# Swapping side chains on a minibinder for UPF0102 protein ENQ74_14590

Our target was the UPF0102 protein ENQ74_14590 from Terriglobia, possibly just one domain of it.

Target sequence: MGRDAEDAAHRFLQSKGMRIVARNYRTRTGAAEVDLVAMDGSTLVFVEVKSRATSEFGAPDRAIDDAKRRKVLYGAIDFLHRCPQRPAGGIRFDVVSIVAGERPEIVHFRNAFRAEEQALGGRNGNAR

Starting binder: PTKEELIKEYKDMSELYEEIKAKREEAKADGSPAAALDAVIYGQMLTMAFIYLDYLYKEIQKQ

The two are predicted to dock like this:
């Protein structure tokens, strides 16, 4: 993932009224990293940025693998523990998908996954 | 990741879990409005940590 994709995601989220509070946040142990951490009103949002080349046309998607979801979860725990943020609106996990180019296509997936999604995933097969 | 790496992550998260649990108890005992919000946030963090620990435990058992 390039700095350009992170820059584009950063500016895009700001244009939507979100405030970026951390970028490339690393856990104390270095075991995990979160691409962007933002406030959306009173909600603290942990954002993963995906990018791909224009030669791979197709619908942007929210998919991130299970291992990556777990790393973002660890990052969120670490961030909340170390930082004095008080997200009265709770927490949320978003994905920003970017197709690079002169006019990049940016799709923001709000609530792209929940922390407990893996525990519930096998029960709901229709919408997935 | 190796089994040894998973066990290390499990131990690290277990330590953090206990630390957050202690902070939540302190916040509940404080009783101020600010402490009440902290307690809610710590509770959410404990839920996430439990889910992560359960995942790590299952991955370790697969090794």
């Amino acid at each position: 993932m390039g700095r350009d994709a992170e820059d584009a995601a950063h500016r895009f989220l700001q244009s939507k009224g979100m405030r970026i509070v951390a970028r490339n946040y690393r856990t104390r142990t270095g075991a995990a990293e979160v691409d962007l951490v933002a406030m959306d009103g009173s909600t603290l949002v942990f954002v993963e940025v995906k990018s791909r080349a224009t030669s791979e046309f197709g619908a942007p998607d929210r998919a991130i693998d299970d291992a990556k979801r777990r790393k973002v979860l660890y990052g969120a725990i670490d961030f909340l523990h170390r930082c004095p943020q008080r997200p009265a609106g709770g927490i949320r996990f978003d994905v920003v998908s970017i197709v690079a180019g002169e006019r990049p296509e940016i799709v923001h997936f709000r609530n792209a996954f929940r922390a407990e999604e893996q525990a519930l995933g096998g029960r709901n097969g229709n919408a997935r | 990741p190796t089994k040894e790496e998973l066990i290390k992550e499990y131990k690290d998260m277990s330590e953090l879990y206990e630390e957050i649990k202690a902070k939540r108890e302190e916040a509940k005992a404080d009783g101020s409005p600010a402490a009440a919000l902290d307690a809610v946030i710590y509770g959410q963090m404990l839920t996430m940590a439990f889910i992560y620990l359960d995942y790590l435990y299952k991955e370790i058992q697969k090794q």

Every structure and every effect on binding that I'll describe was computed, not measured.

## I41Q/M45Q/I51Y

With I41Q/M45Q/I51Y in place, the binder's predicted hold on the target loosened sharply. All three sat on the binder's second helix, where I41 had packed against the target's P87, M45 had lain on L80 and H81, and I51 had only brushed L73 and its surroundings. The variant found no reliable pose. Polar glutamines may have suited those surfaces poorly, or tyrosine may have been too big.

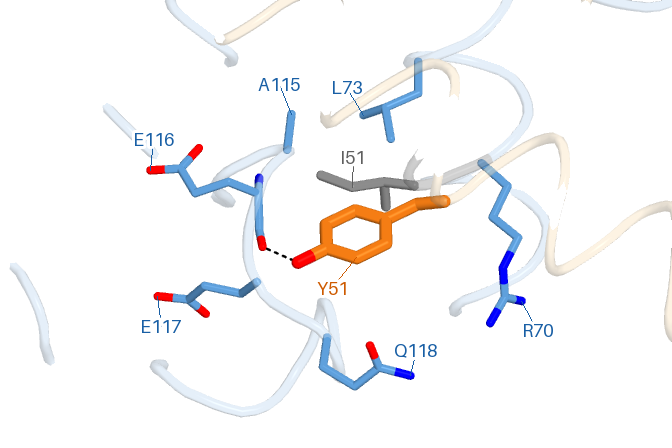
I51Y near target R70, L73, A115 and E116, with the old side chain gray, the new one orange and target residues blue. Each close-up shows one of several predicted models, with close polar atoms joined by dashes; the text counts only contacts that most of the models share.

## E9R/D12A/M13F

Predicted binding by the E9R/D12A/M13F variant trailed far behind the starting design. On the binder's first helix, E9 had no steady partner, D12 grazed the target's T29, and M13 rested on Y74 and I77. No convincing complex emerged. A rigid ring at 13 or the added positive charge could have been responsible.

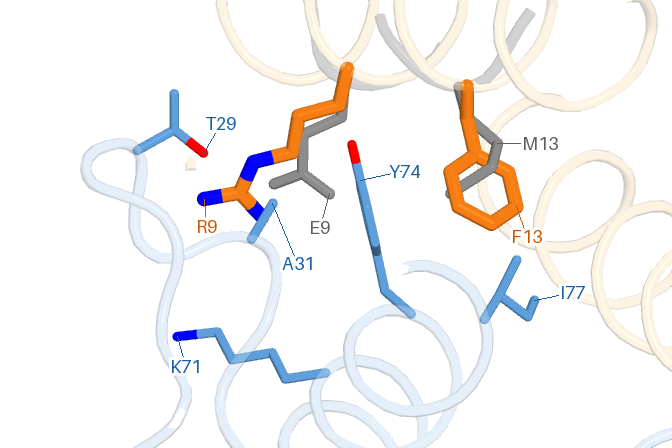
M13F and E9R, with target T29, A31, Y74 and I77.

## M48R

My read on M48R was a large loss in predicted affinity. The binder's M48 had nestled among the target's L73, I77, I91 and A115, and with arginine there, the binder could not be placed with confidence. This swap came alone, and the likely trouble was burying a charge in a hydrophobic patch.

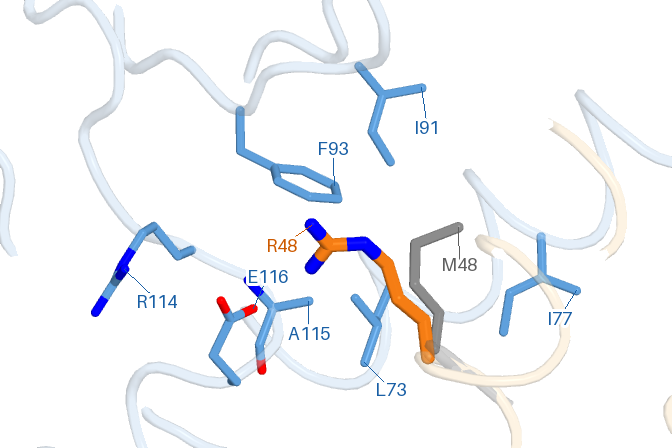
M48R, laid onto the earlier design's pose, among target L73, I77, I91 and F93.

## M13L/I51L

With M13L/I51L, the binder was predicted to grip the target less well. Leucine at 13 kept the target's Y74 but lost I77, perhaps lacking methionine's reach. Leucine at 51 traded a few glancing contacts for packing on the target's A119. Either could have carried the cost.

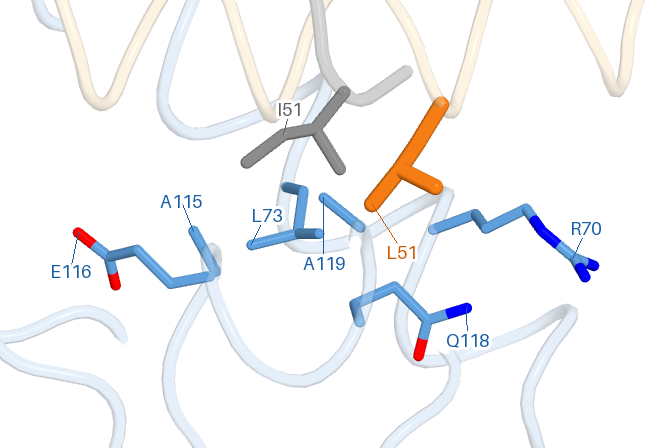
I51L, with target L73, A115, E116 and A119.

## I20N/M48F

What I20N/M48F produced was much weaker predicted binding, with no trustworthy pose. The binder's I20 had only skimmed the target's I77 and H81, while M48 had been well surrounded. Phenylalanine is hydrophobic too, but its flat ring may not have fitted where methionine could bend. Asparagine might also have unsettled the first helix.

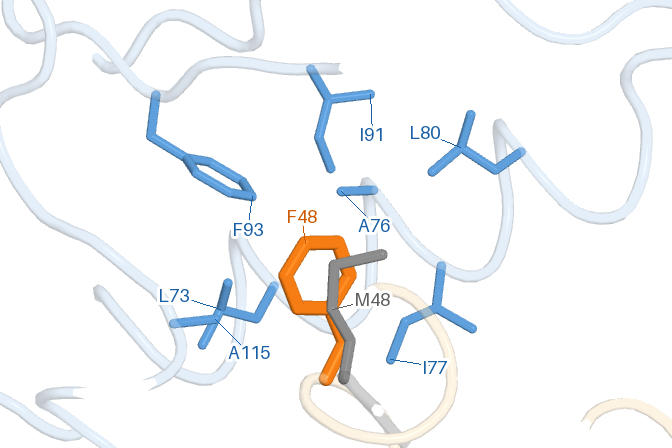
M48F among target L73, A76, I77, I91 and F93.

## Y55M

Once Y55M was present, the predicted hold tightened greatly. Near the end of the binder's second helix, tyrosine had packed on the target's R70, whereas methionine reached D66, R69 and R70. The binder's L56 also settled onto R70, and its E9 and E59 formed salt bridges with it.

Why would methionine suit such charged surroundings? Arginine has a hydrocarbon stem, and a flexible, nonpolar chain can probably lie along it while leaving the charged tip free. This variant became the working design.

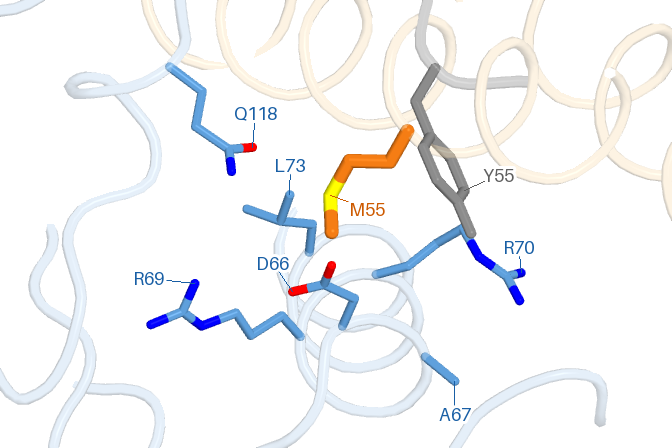
Y55M beside target D66, R69 and R70.

## E9Q/L37N

Modelled binding by the E9Q/L37N variant surpassed that of the working design. Position 9 gave up its salt bridge to the target's R70 and packed on A31 instead. At 37, leucine had leaned on the target's A88, while asparagine only skirted that loop, and the binder's Y42 came to rest on R86. The bridge from E59 to R70 went too, so those bridges were apparently dispensable. The contacts didn't clearly explain the gain, but both swaps were carried forward.

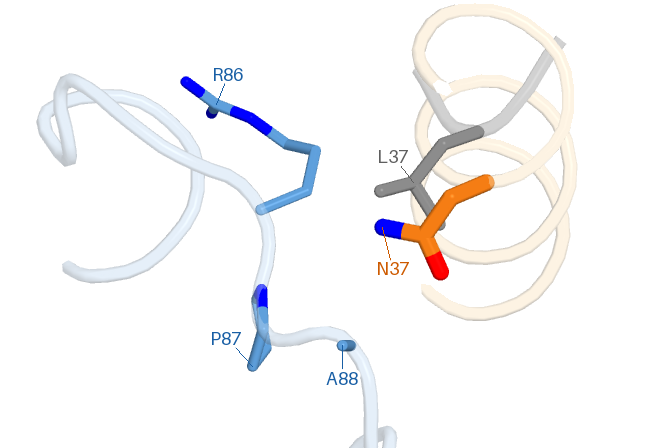
L37N beside target R86, P87 and A88.

## N37L/M55Y

I read N37L/M55Y, which restored two starting residues, as a steep drop in predicted affinity. Leucine regained packing on the target's R86 and A88, but tyrosine lost methionine's contact with D66, and the binder's L56 came away from R70. Given what Y55M had done alone, position 55 was the likelier cause.

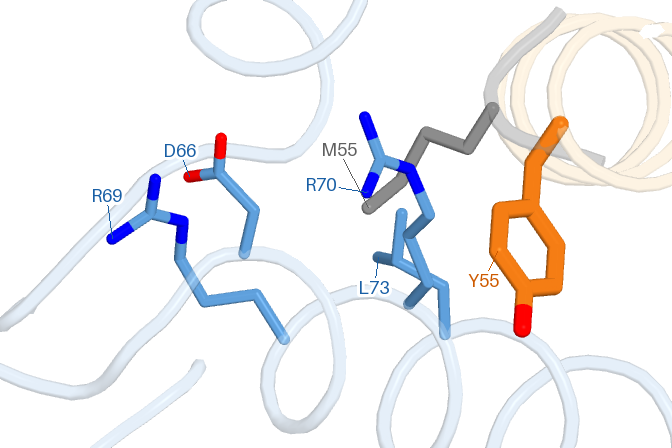
M55Y, with target D66, R69, R70 and L73.

## A49V/Y52K

With A49V/Y52K, the modelled grip was far worse. The binder's Y52 had lain against the target's R70 and Y74, and A49 had just reached I77. The variant had no dependable pose. Lysine may have been repelled by R70, or valine may have crowded a spot sized for alanine.

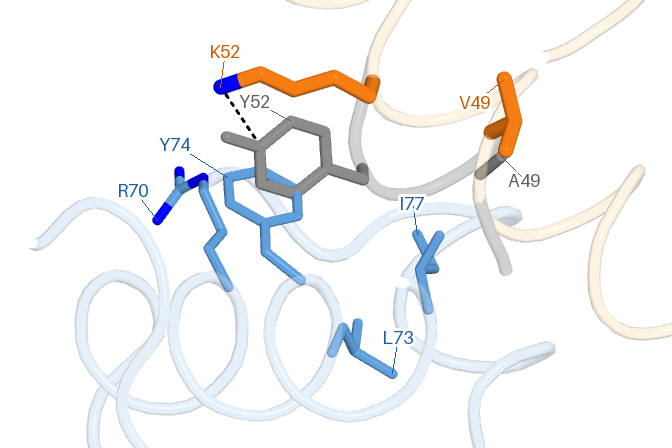
Y52K and A49V, facing target R70, L73, Y74 and I77.

## M48A/Y52V/L56Q

What M48A/Y52V/L56Q gave was essentially unaltered predicted binding. Alanine at 48 kept the target's I77 but lost L73, A76 and I91. Valine at 52 held Y74 and exchanged R70 for L73, while glutamine at 56 loosened its contact with R70. New contacts may have compensated: the binder's Q9 hydrogen-bonded to the target's T29 backbone, and its E19 met H81. So position 48 could shrink, at least in this company. The working design stayed as it was.

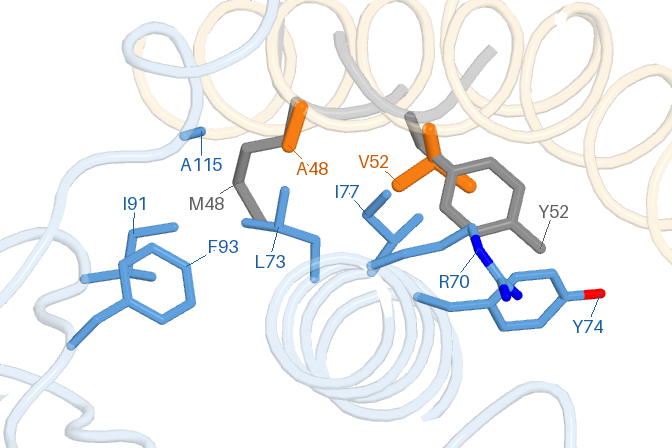
M48A and Y52V, with target R70, L73, Y74, I77 and I91.

## D12E/Q44R/I51A

With D12E/Q44R/I51A present, the predicted hold tightened. The longer glutamate at 12 hydrogen-bonded to the target's Y74, which aspartate had merely grazed. Glutamine at 44 had hardly engaged, but arginine packed on the target's I91, hydrogen-bonded to its backbone and formed a salt bridge with E116, despite the like-charged R114 nearby. Alanine at 51 sat against E116, where isoleucine had met A115 and Q118. Arginine looked the most persuasive contributor, though none was tested alone. All three entered the working design.

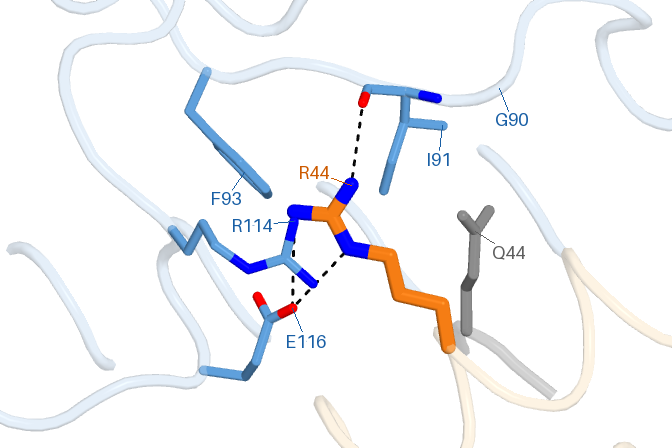
Q44R, with target I91, R114 and E116.

## N37W/R44L

Predicted binding by the N37W/R44L variant fell short of the working design. Tryptophan packed on the target's A88 and hydrogen-bonded to the P87 backbone. Leucine, however, kept none of arginine's contacts, and the binder's E12 lost its bond to Y74. That fitted a useful role for R44, without proving it.

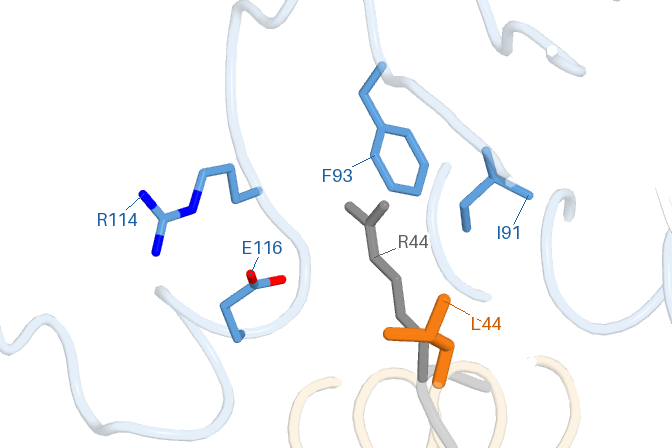
R44L, with target I91, R114 and E116.

## M45L/A51L

My read on M45L/A51L was a large fall in computed affinity. Leucine at 45 kept the target's L80 but exchanged H81 for I77. Leucine at 51 met E116, just as alanine had. Those modest changes hardly explained so large a loss, though branched side chains may have fitted less comfortably.

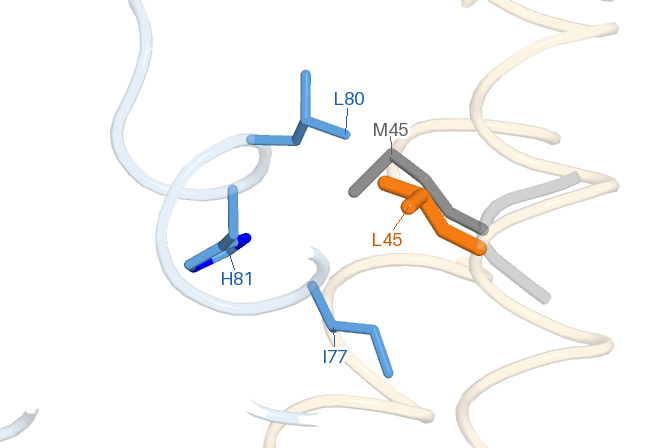
M45L against target I77, L80 and H81.

## Y42R/A51I

With Y42R/A51I, the binder was expected to grip less well. Tyrosine at 42 had both packed on and hydrogen-bonded to the target's R86. Arginine replaced that with two positive charges close together, a plausible penalty even though the binder's D38 gained a salt bridge to R86. Isoleucine at 51 added bulk but still met only E116.

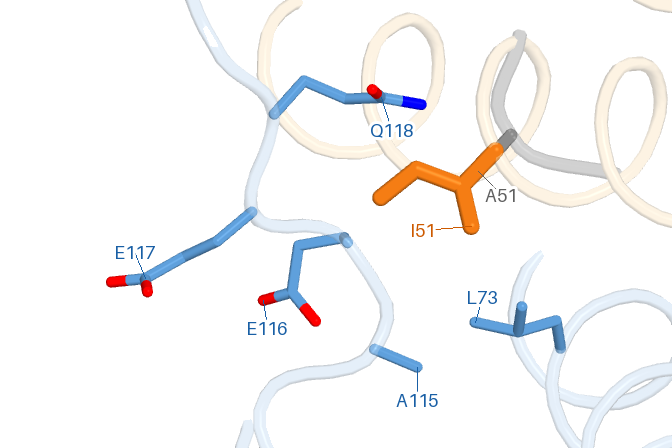
A51I, with target L73, A115, E116 and Q118.

## E12K/M13S/Y52Q

What E12K/M13S/Y52Q produced was much weaker modelled binding, and the pose shifted. Lysine at 12 lost the bond to the target's Y74 and lay beside the like-charged R70. Serine at 13 left Y74 and I77 to hydrogen-bond with R70, and glutamine at 52 moved to D66 and R69. Removing two hydrophobic anchors together probably let the binder slide.

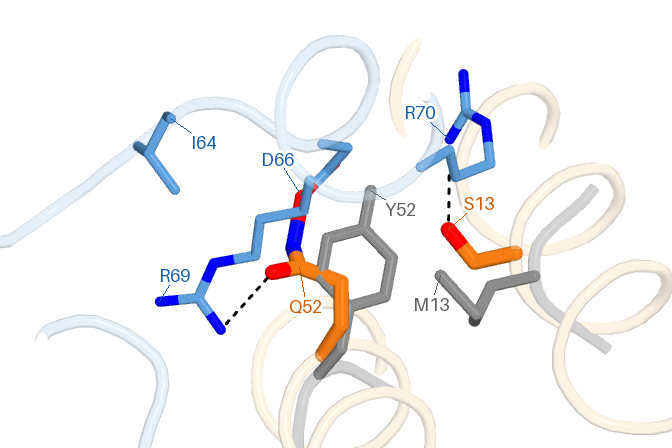
Y52Q and M13S, with the old binder laid onto the new pose, near target D66, R69 and R70.

## D38E/I41R

Given D38E/I41R, the predicted hold loosened a great deal. Glutamate at 38 turned packing on the target's R86 into a salt bridge. Arginine at 41 still packed on R86, as isoleucine had, and hydrogen-bonded to the L80 backbone, but it brought positive charge up against R86. The binder's L16 and E19 also lost the target's H81. Repulsion may have outweighed the new bonds.

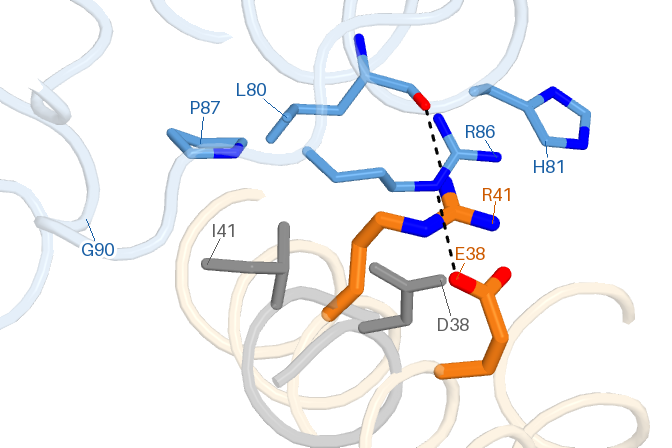
I41R and D38E, with target L80, H81, R86 and P87.

## E12I/K23E

Computed binding by the E12I/K23E variant resembled that of the working design. Isoleucine only brushed the target's Y74, and position 23 stayed at the fringe of H81 with either charge. The hydrogen bonds from the binder's E12 and E19 both vanished, suggesting that neither was essential. The swaps were not kept.

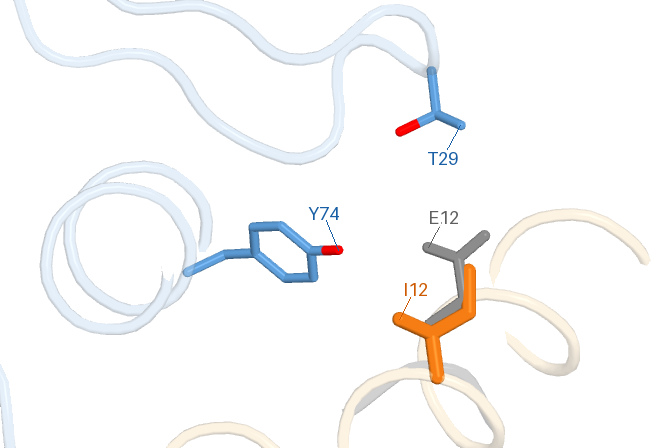
E12I, with target T29 and Y74.

## L16V

I read L16V as making no real difference to predicted affinity. The shorter valine, on the binder's first helix, kept the target's H81 and let go of I77. Perhaps the binder's M13 and M48 already covered I77 well enough. The working design kept its leucine.

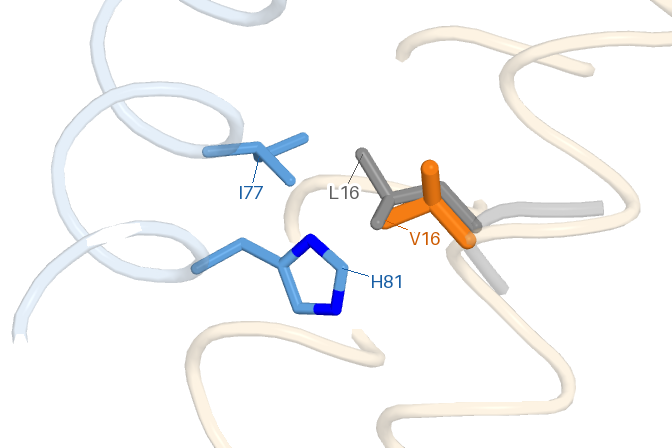
L16V beside target I77 and H81.

## What this target wants

The best design carried E9Q/D12E/L37N/Q44R/I51A/Y55M. It had a confidently modelled interface and was predicted to bind far better than the start.

Final binder: PTKEELIKQYKEMSELYEEIKAKREEAKADGSPAAANDAVIYGRMLTMAFAYLDMLYKEIQKQ

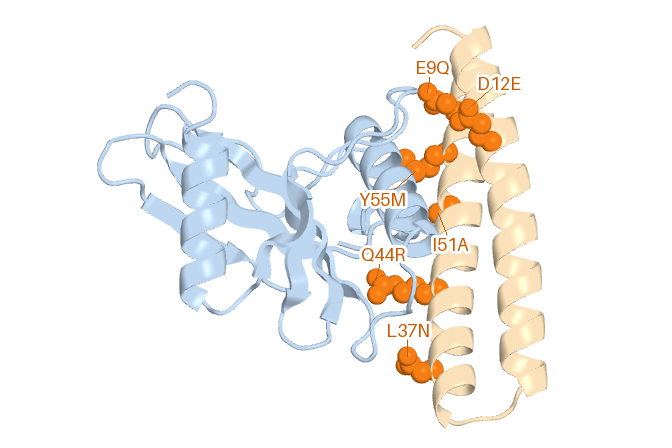
The whole final complex, with the target pale blue, the binder pale orange and side chains that differ from the start as orange spheres.

So what did the predictions favor? They favored nonpolar side chains along the target's helical face, from L73 to H81, supplied by the binder's M13, L16, M45, M48 and Y52. The clearest preference was flexible methionine over tyrosine at binder position 55, against the target's D66, R69 and R70. There was some room to shrink at 16, and at 48 and 52 when changed together with 56.

Around that core, with less certainty because the swaps came in groups, they favored arginine at 44 to reach the target's I91 backbone and E116, a small residue at 51, isoleucine and tyrosine at 41 and 42 beside R86, and neutral polar residues at 9 and 37.

They argued against burying a charge at 48, and more tentatively against a ring there, against replacing the methionines at 13 and 45, and against positive charges near the target's R70 or R86. Extra hydrogen bonds and salt bridges, on their own, were no guarantee of tighter predicted binding.